# A nanobody against the Filomicrobium protein YBN1229_v1_0847

Our target was the UPF0102 protein YBN1229_v1_0847 from Filomicrobium, possibly just one domain of it: MADDAEARRWKRQRRRRYFSGLMAERVAATWLMFKGYRVLGRRVRTAGGEIDLIAVRGRRLAFVEVKQRRNVGAAQASIQLRQRQRVRRAAELWLSKRRSFENHDVGFDVVFLVPWRWPLHIQNGLSDHELR

Our starting binder was this nanobody: EVQLVESGGGVVQPGGSLRLSCAASGSTFSDVNMAWYRQAPGKQRELVALIIPGVPGMSADSVKGRFTISRVNAKDTVYLQMNSLRPEDTALYYCYMVVDVGDEYYSYWGQGTLVTVSS

Computed backbone of the complex, before any changes:
């Protein structure tokens, strides 16, 4: 009974399609604000690429990628090193023009939008580990 | 300017029910993002329930199964149905809304509505 109801909600969610990029960013931004972040920018363009969200809470400055996934397992499996490098480069360019954040703790985060669950905010989910 | 008007608070006995409502005015946004927070005396404000477009309305674990958030489509109004109320649910309940205007995000708090559950 519970499994059938969950499956029907999943199917309805799929039939309504994914959020647009703009809608997904709005949902993620709202979630971050519920968690006490202030959103500094959305779809921020740099020479190194586009940053989905930039948000700050106290001394923590987060560069955030927003992703839509079917379930928690798919979300966890989709965190990859190459995405970390892309966002890091864009963040460095963004920061190079802004001295007010030089003393902030920088994070590279992911927010996953997963049906039937709170959005999943993974702090430092995109953090690089150095590769040789 | 957006204004949030809360109602439905009051005094109830343990096991009772209340329905809180929060109406937003001064806006015609079709994708209203709203949440309910509560603050008990001497405690920090905590998220109780939220509703975001495309995400099912959800409640915090501490009230799951007892509180249900919902909204009326095409209106900027949300409800919090509170069932099986307990003394520890006594708090000032706040409506919170986030709107997206162009490239900026704005947030608004309601004035709060008091819920007292007395044994």
């Amino acid at each position: 009974m519970a499994d059938d109801a969950e499956a029907r909600r999943w199917k309805r969610q799929r039939r309504r399609r994914y959020f647009s990029g703009l809608m997904a960013e709005r949902v993620a931004a709202t979630w971050l604000m519920f968690k006490g972040y202030r959103v500094l920018g959305r779809r921020v363009r740099t020479a190194g690429g586009e940053i989905d969200l930039i948000a700050v809470r106290g001394r923590r400055l987060a560069f955030v990628e927003v992703k839509q996934r079917r379930n928690v397992g798919a979300a966890q499996a989709s965190i990859q090193l190459r995405q970390r490098q892309r966002v890091r480069r864009a963040a460095e360019l963004w920061l190079s023009k802004r001295r007010s954040f030089e003393n902030h703790d920088v994070g590279f985060d992911v927010v996953f939008l997963v049906p039937w669950r709170w959005p999943l905010h993974i702090q430092n989910g995109l953090s690089d580990h150095e590769l040789r | 300017e957006v204004q949030l008007v809360e109602s439905g608070g009051g005094v109830v006995q343990p096991g009772g029910s209340l329905r809180l409502s929060c109406a937003a005015s001064g806006s015609t946004f079709s994708d209203v993002n709203m949440a309910w927070y509560r603050q008990a005396p001497g405690k920090q404000r905590e998220l109780v329930a939220l509703i975001i477009p495309g995400v099912p309305g959800m409640s915090a674990d501490s009230v799951k199964g007892r509180f249900t958030i919902s909204r009326v489509n095409a209106k900027d109004t949300v409800y919090l149905q509170m069932n099986s109320l307990r003394p520890e649910d006594t708090a000032l309940y706040y409506c919170y809304m986030v709107v997206d205007v162009g490239d900026e995000y704005y947030s608004y708090w309601g004035q709060g509505t008091l819920v007292t559950v007395s044994s």

Let's look at the site. On the target, it took in a helix running through Met23, Arg26, Val27, Ala29, Thr30, Trp31, Met33 and Phe34, the strand residues Arg38, Val39, Arg42 and Leu113, and a loop carrying Val114, Trp116, Arg117, Trp118 and Pro119.

Every structure and change in binding you'll see was computed, and none was measured. A script chose the mutations, and each variant was compared with the template, meaning the best design so far. Numbering runs sequentially along each chain, without an antibody scheme, and mutations always refer to the binder.

## The binder's CDR loops

We began with Ala35→Glu + Pro56→Ala + Ser59→Ala + Tyr96→Ser, spread over all three CDRs. The starting design had no reliable pose, so we couldn't say what these residues touched. The variant was predicted to lose affinity relative to the template. Its placement was just as uncertain, leaving no contacts to explain the loss.

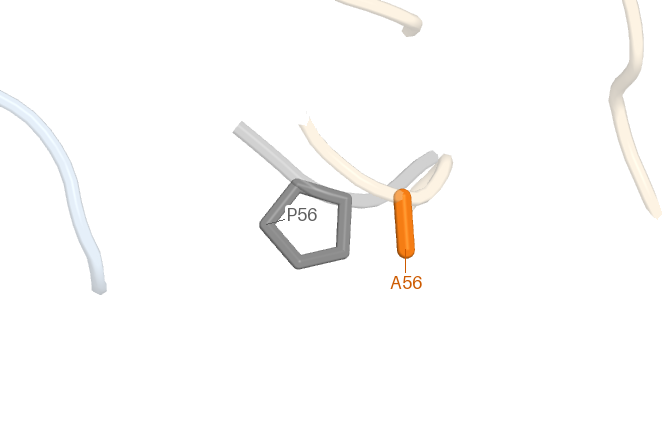
Pro56→Ala, with no target residue near enough to draw; in close-ups, old side chains are gray, new ones orange and target residues blue. Here and below, any dashes link polar atoms that lie close in one sampled model; the description keeps to bonds found in a majority of the models.

Next came Asp31→Glu in CDR1 + Tyr105→Ser in CDR3, again with no known contacts to start from. The computed verdict was inconsequential. The pose remained unsettled, and we kept the starting design.

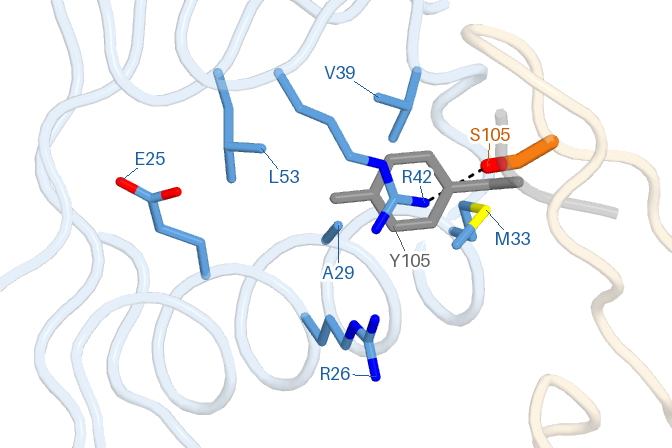
Tyr105→Ser, with target residues including Arg26, Met33, Val39 and Arg42.

Met58→Asn changed a single CDR2 residue whose partners were likewise unknown. From what the model said, it likely enhanced binding. A credible pose appeared, with Asn58 resting against the target's Trp118. Perhaps a shorter, polar side chain suited the edge of that loop better than a flexible methionine. This became the template.

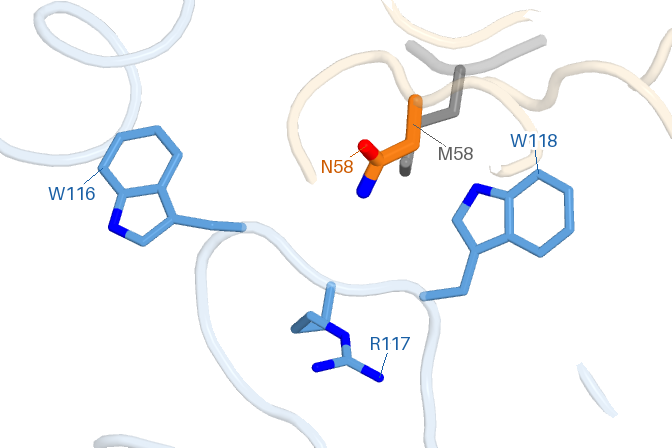
Met58→Asn beside the target's Trp116, Arg117 and Trp118.

## CDR3 and the target's helix

Tyr106→Ile + Ser107→Lys replaced two residues that only grazed the target's Met33. The binder showed a predicted loss in affinity, and the model could no longer place it with confidence. Such light contacts hardly explained that, though either mutation might have altered the shape of CDR3.

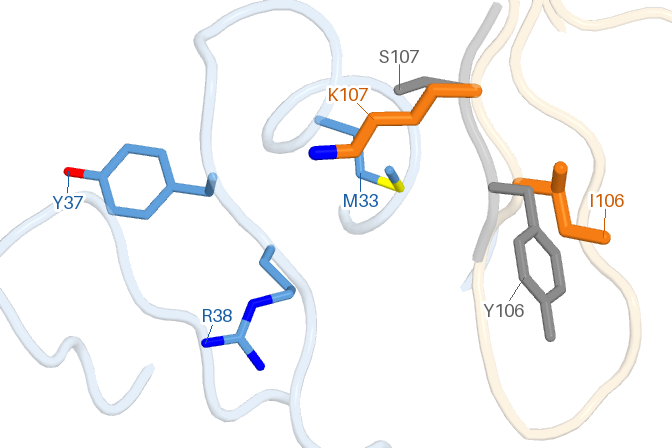
Tyr106→Ile + Ser107→Lys, laid onto the template's pose near the target's Met33, Tyr37 and Arg38.

In Pro56→Gly + Asp100→Leu, the proline had lain against the target's Trp10, and the aspartate had formed salt bridges with its Arg26 and Arg42. The model judged the pair detrimental. No dependable pose remained. Leucine may have given up the charge pairing without enough in return, but we couldn't separate that from the added flexibility of glycine.

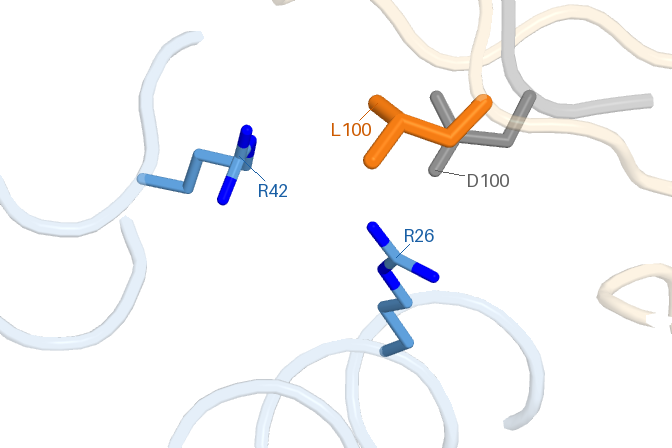
Asp100→Leu with the target's Arg26 and Arg42.

Then we had Leu50→Pro + Tyr105→Asn. Leu50, in CDR2, sat against the target's Trp31, Phe34 and Trp118, while Tyr105 touched its Ala29, Met33, Val39 and Arg42, hydrogen-bonding to the last. The model suggested little or no effect on binding. Proline kept the same aromatic partners, and asparagine retained only Met33. Apparently the tyrosine's wider reach was dispensable at this stage. The template stayed.

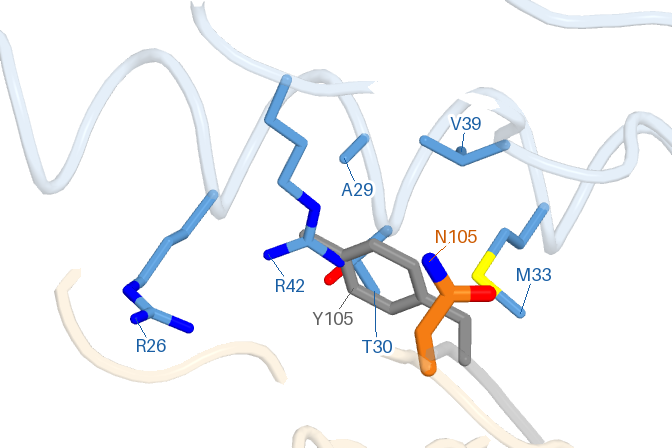
Tyr105→Asn, with target residues including Ala29, Met33, Val39 and Arg42.

## The helix and the neighboring loop

Now consider Asn33→Ser + Val55→Tyr + Pro56→Gly + Asp100→Phe. On the target, Asn33 had touched Thr30, Val55 had touched Phe19 and Val27, and Pro56 had touched Trp10, while Asp100 paired with Arg26 and Arg42. This binder showed a predicted gain in affinity and became the template.

Tyr55 lay against the target's Val27, Leu113 and Pro119 and hydrogen-bonded to the backbone of Val114 and Arg117. Phe100 leaned on the two arginines that the aspartate had paired with. Ser33 only brushed the helix, and Gly56 had no lasting contact. The aromatic rings were plausible contributors, though neither was isolated. Notice that Pro56→Gly had now appeared in both a loss and a gain.

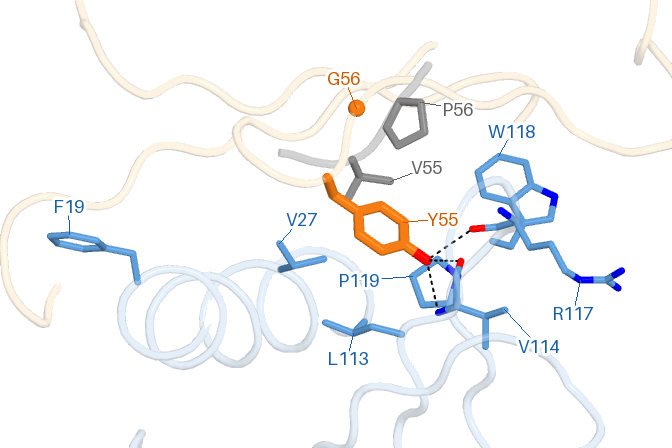
Val55→Tyr + Pro56→Gly, with target residues including Val27, Leu113, Val114, Arg117 and Pro119.

Met34→Ala + Phe100→Trp changed a CDR1 residue that skimmed the target's Phe34, along with the ring on its arginines. The computed verdict was beneficial. Ala34 remained marginal, but Trp100 kept Arg26 and Arg42, added Ala29 and Met33, and hydrogen-bonded to Thr30. An indole offers a broader face and an NH donor, which probably helped, although the alanine might also have contributed. Both were carried forward.

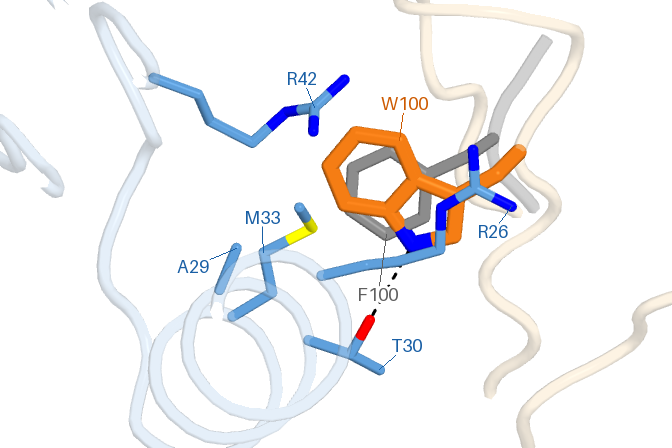
Phe100→Trp among the target's Arg26, Ala29, Thr30, Met33 and Arg42.

Tyr96→Gln replaced a CDR3 ring lying against the target's Phe34. According to the model, binding was likely unchanged. Glutamine held that contact, and the binder's Ser33 and Val98 also settled against Phe34, while its Leu47 lost the target's Trp31. Position 96 seemed not to require a ring, but the template kept its tyrosine.

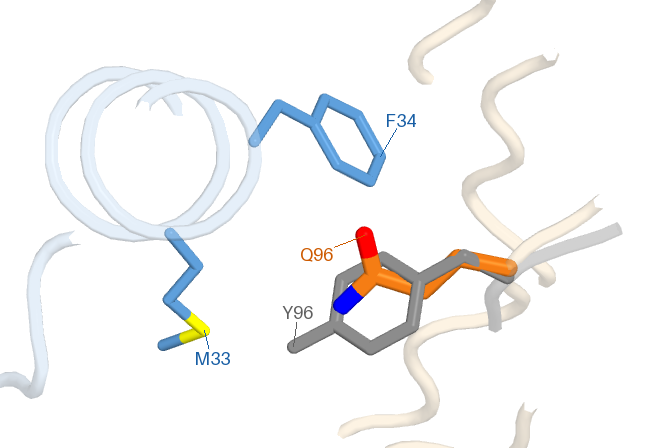
Tyr96→Gln beside the target's Met33 and Phe34.

In Tyr55→Leu + Trp100→Asp, the tyrosine had touched the target's Phe19, Val27, Leu113 and Pro119 and bonded to the loop backbone, while the tryptophan had spanned the helix and Arg42. Predicted affinity fell below the template's. Leu55 lost Leu113 and, lacking a hydroxyl, the hydrogen bonds. Asp100 formed a salt bridge with Arg42 but gave up the helix packing. That charge pair apparently couldn't make up for what the two rings had provided.

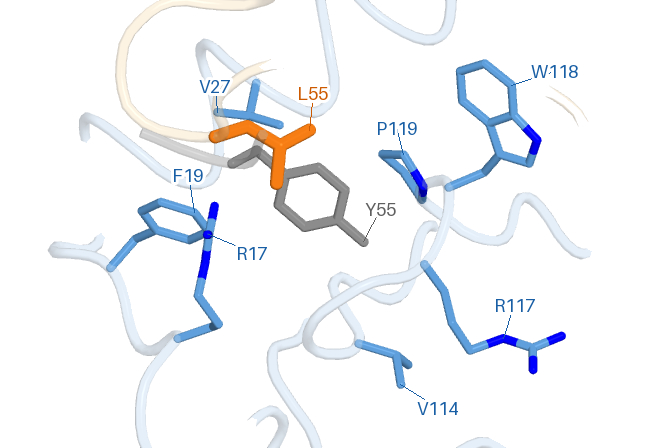
Tyr55→Leu, with target residues including Phe19, Val27, Val114, Arg117 and Pro119.

Ser33→Arg + Tyr55→Leu altered the same tyrosine, together with a serine that had only faint contact with the target's Thr30 and Phe34. The model rated this strongly detrimental. Leu55 again lacked the backbone bonds. Arg33 reached Thr30 but brought its positive charge close to the target's Arg26, and the binder's Val98 came off Thr30. Repulsion plausibly compounded the loss of the tyrosine.

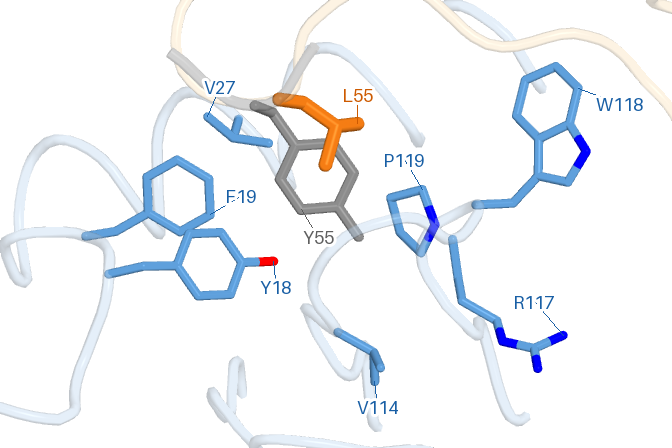
Tyr55→Leu, with target residues including Tyr18, Phe19, Val27, Arg117 and Pro119.

## CDR2 around the target's Trp118

With Asn58→Glu + Ser59→Tyr, we changed two residues near the target's Trp118. Asn58 had rested on it and hydrogen-bonded to the backbone of Trp116, while Ser59 just grazed it. The model indicated that binding likely stayed about the same.

The pose shifted. Glu58 kept Trp118, hydrogen-bonded to the target's Trp31 and formed a salt bridge with its Lys35. Tyr59 found no steady partner, and Tyr55 lost the target's Leu113. Gains and losses seemed to cancel, so the template stood.

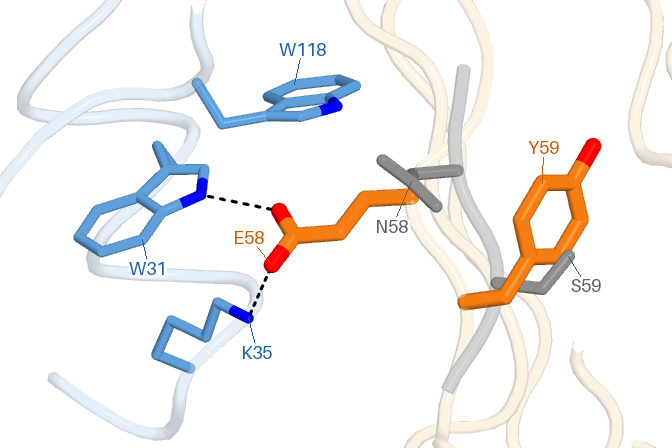
Asn58→Glu + Ser59→Tyr with the target's Trp31, Lys35 and Trp118.

Ser33→Asp + Ala34→Arg + Tyr55→Ile + Ser59→Ala changed the loop-bound tyrosine and three residues that lightly touched the target's Thr30, Phe34 or Trp118. The binder showed a large predicted loss in affinity. Asp33 hydrogen-bonded to Thr30, and Arg34 and Ala59 stayed peripheral, but Ile55 kept only Phe19 and Val27. The binder's Val98 and Gly102 also lost their hold on the target's Thr30 and Arg26, respectively. Losing the tyrosine probably mattered, though the new CDR1 charges might have hurt too.

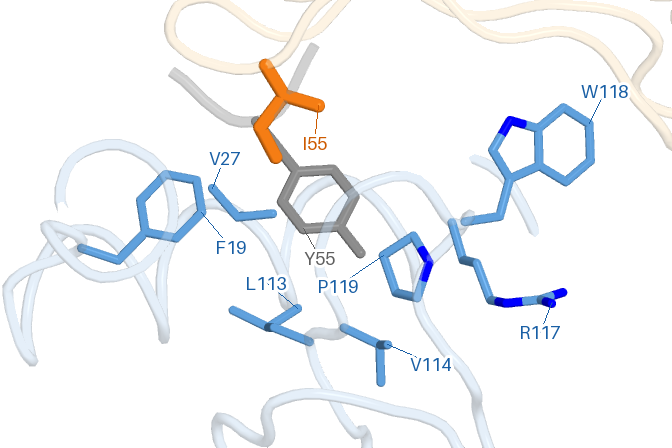
Tyr55→Ile, with target residues including Phe19, Val27, Leu113 and Pro119.

Pro53→Val + Ser59→Asp involved two CDR2 residues on the fringes of the target's Val27 and Trp118, respectively. The model judged it beneficial. Both new residues remained peripheral, with Val53 also brushing the target's Met23.

The larger changes were next door. The binder's Ile52 gained the target's Trp31, Tyr55 gained Trp118, and Asn58 traded its bond to the Trp116 backbone for one to Trp118. The mutations may have let CDR2 seat itself better, and both entered the template.

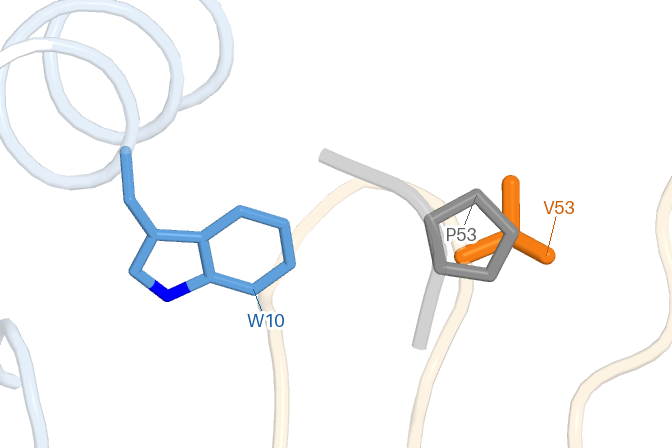
Pro53→Val with the target's Trp10.

## Both flanks of the site

Ser33→Leu + Tyr96→Asn + Gly102→Leu + Tyr105→Asp acted along the helix and strand. Ser33 had skimmed the target's Thr30 and Phe34, Tyr96 had lain on Phe34, and Gly102 had bonded through its backbone to Arg26. Tyr105 had covered the target's Met33 and Val39 and hydrogen-bonded to the Val39 backbone.

From what the model said, binding was likely much diminished. No trustworthy pose survived. Other replacements at 96 and 105 had been tolerated, so we might suspect the leucines, but no single mutation could be blamed.

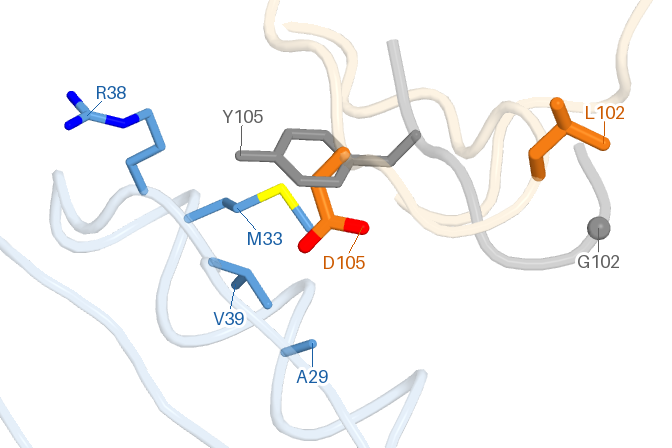
Gly102→Leu + Tyr105→Asp, laid onto the template's pose near the target's Ala29, Met33, Arg38 and Val39.

In Leu50→Tyr + Tyr55→Ser, the leucine had sat among the target's Trp31, Phe34 and Trp118. The tyrosine had stretched from Val27 and Leu113 across Arg117, Trp118 and Pro119, with its backbone bonds intact. The prediction was a loss in affinity. Tyr50 kept the leucine's partners, whereas Ser55 touched only Val27. Serine has a hydroxyl too, but it was presumably too short to reach the loop.

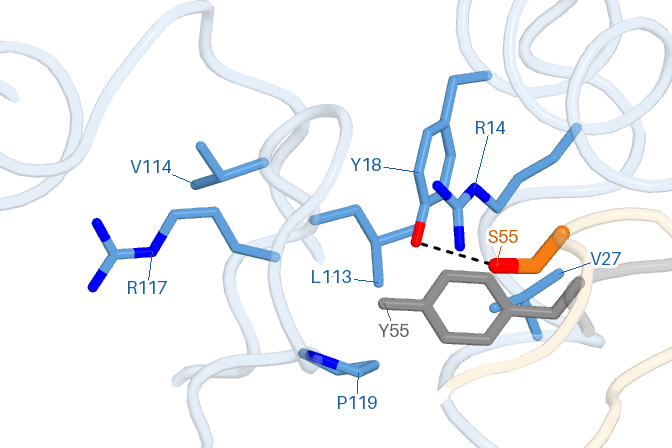
Tyr55→Ser, with target residues including Val27, Leu113, Val114, Arg117 and Pro119.

## The whole interface

The best design, then, carried Asn33→Ser + Met34→Ala + Pro53→Val + Val55→Tyr + Pro56→Gly + Met58→Asn + Ser59→Asp + Asp100→Trp. It was predicted to bind far better than the start, with a confidently modelled interface.

Here is its sequence: EVQLVESGGGVVQPGGSLRLSCAASGSTFSDVSAAWYRQAPGKQRELVALIIVGYGGNDADSVKGRFTISRVNAKDTVYLQMNSLRPEDTALYYCYMVVWVGDEYYSYWGQGTLVTVSS

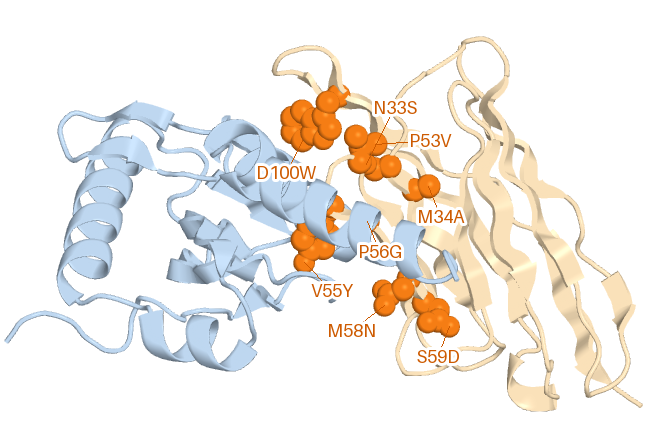
The final complex, with the target pale blue, the binder pale orange and side chains that differ from the start as orange spheres.

So what did this target want? The predictions favored a large aromatic on each flank. Tyrosine at binder position 55 combined packing with hydrogen bonds to the target's loop backbone. Tryptophan at 100 covered the helix and arginines while bonding to Thr30.

Between them, largely nonpolar binder residues, Ala35, Leu47, Leu50, Ile52, Ala60, Tyr96 and Val98, lined the patch around the target's Trp31, Met33, Phe34 and Trp118. At the rim, the predictions favored a polar residue at 58 over methionine. The binder's Tyr37 and Tyr105 bonded to target backbone, Gly102 bonded to the target's Arg26, and Asp103 paired with its Arg42.

The predictions argued against leucine, isoleucine or serine at 55, a return to aspartate at 100, and large or charged residues at 33, especially arginine beside the target's Arg26. Each of those came with other mutations, so take them as cautions from a model.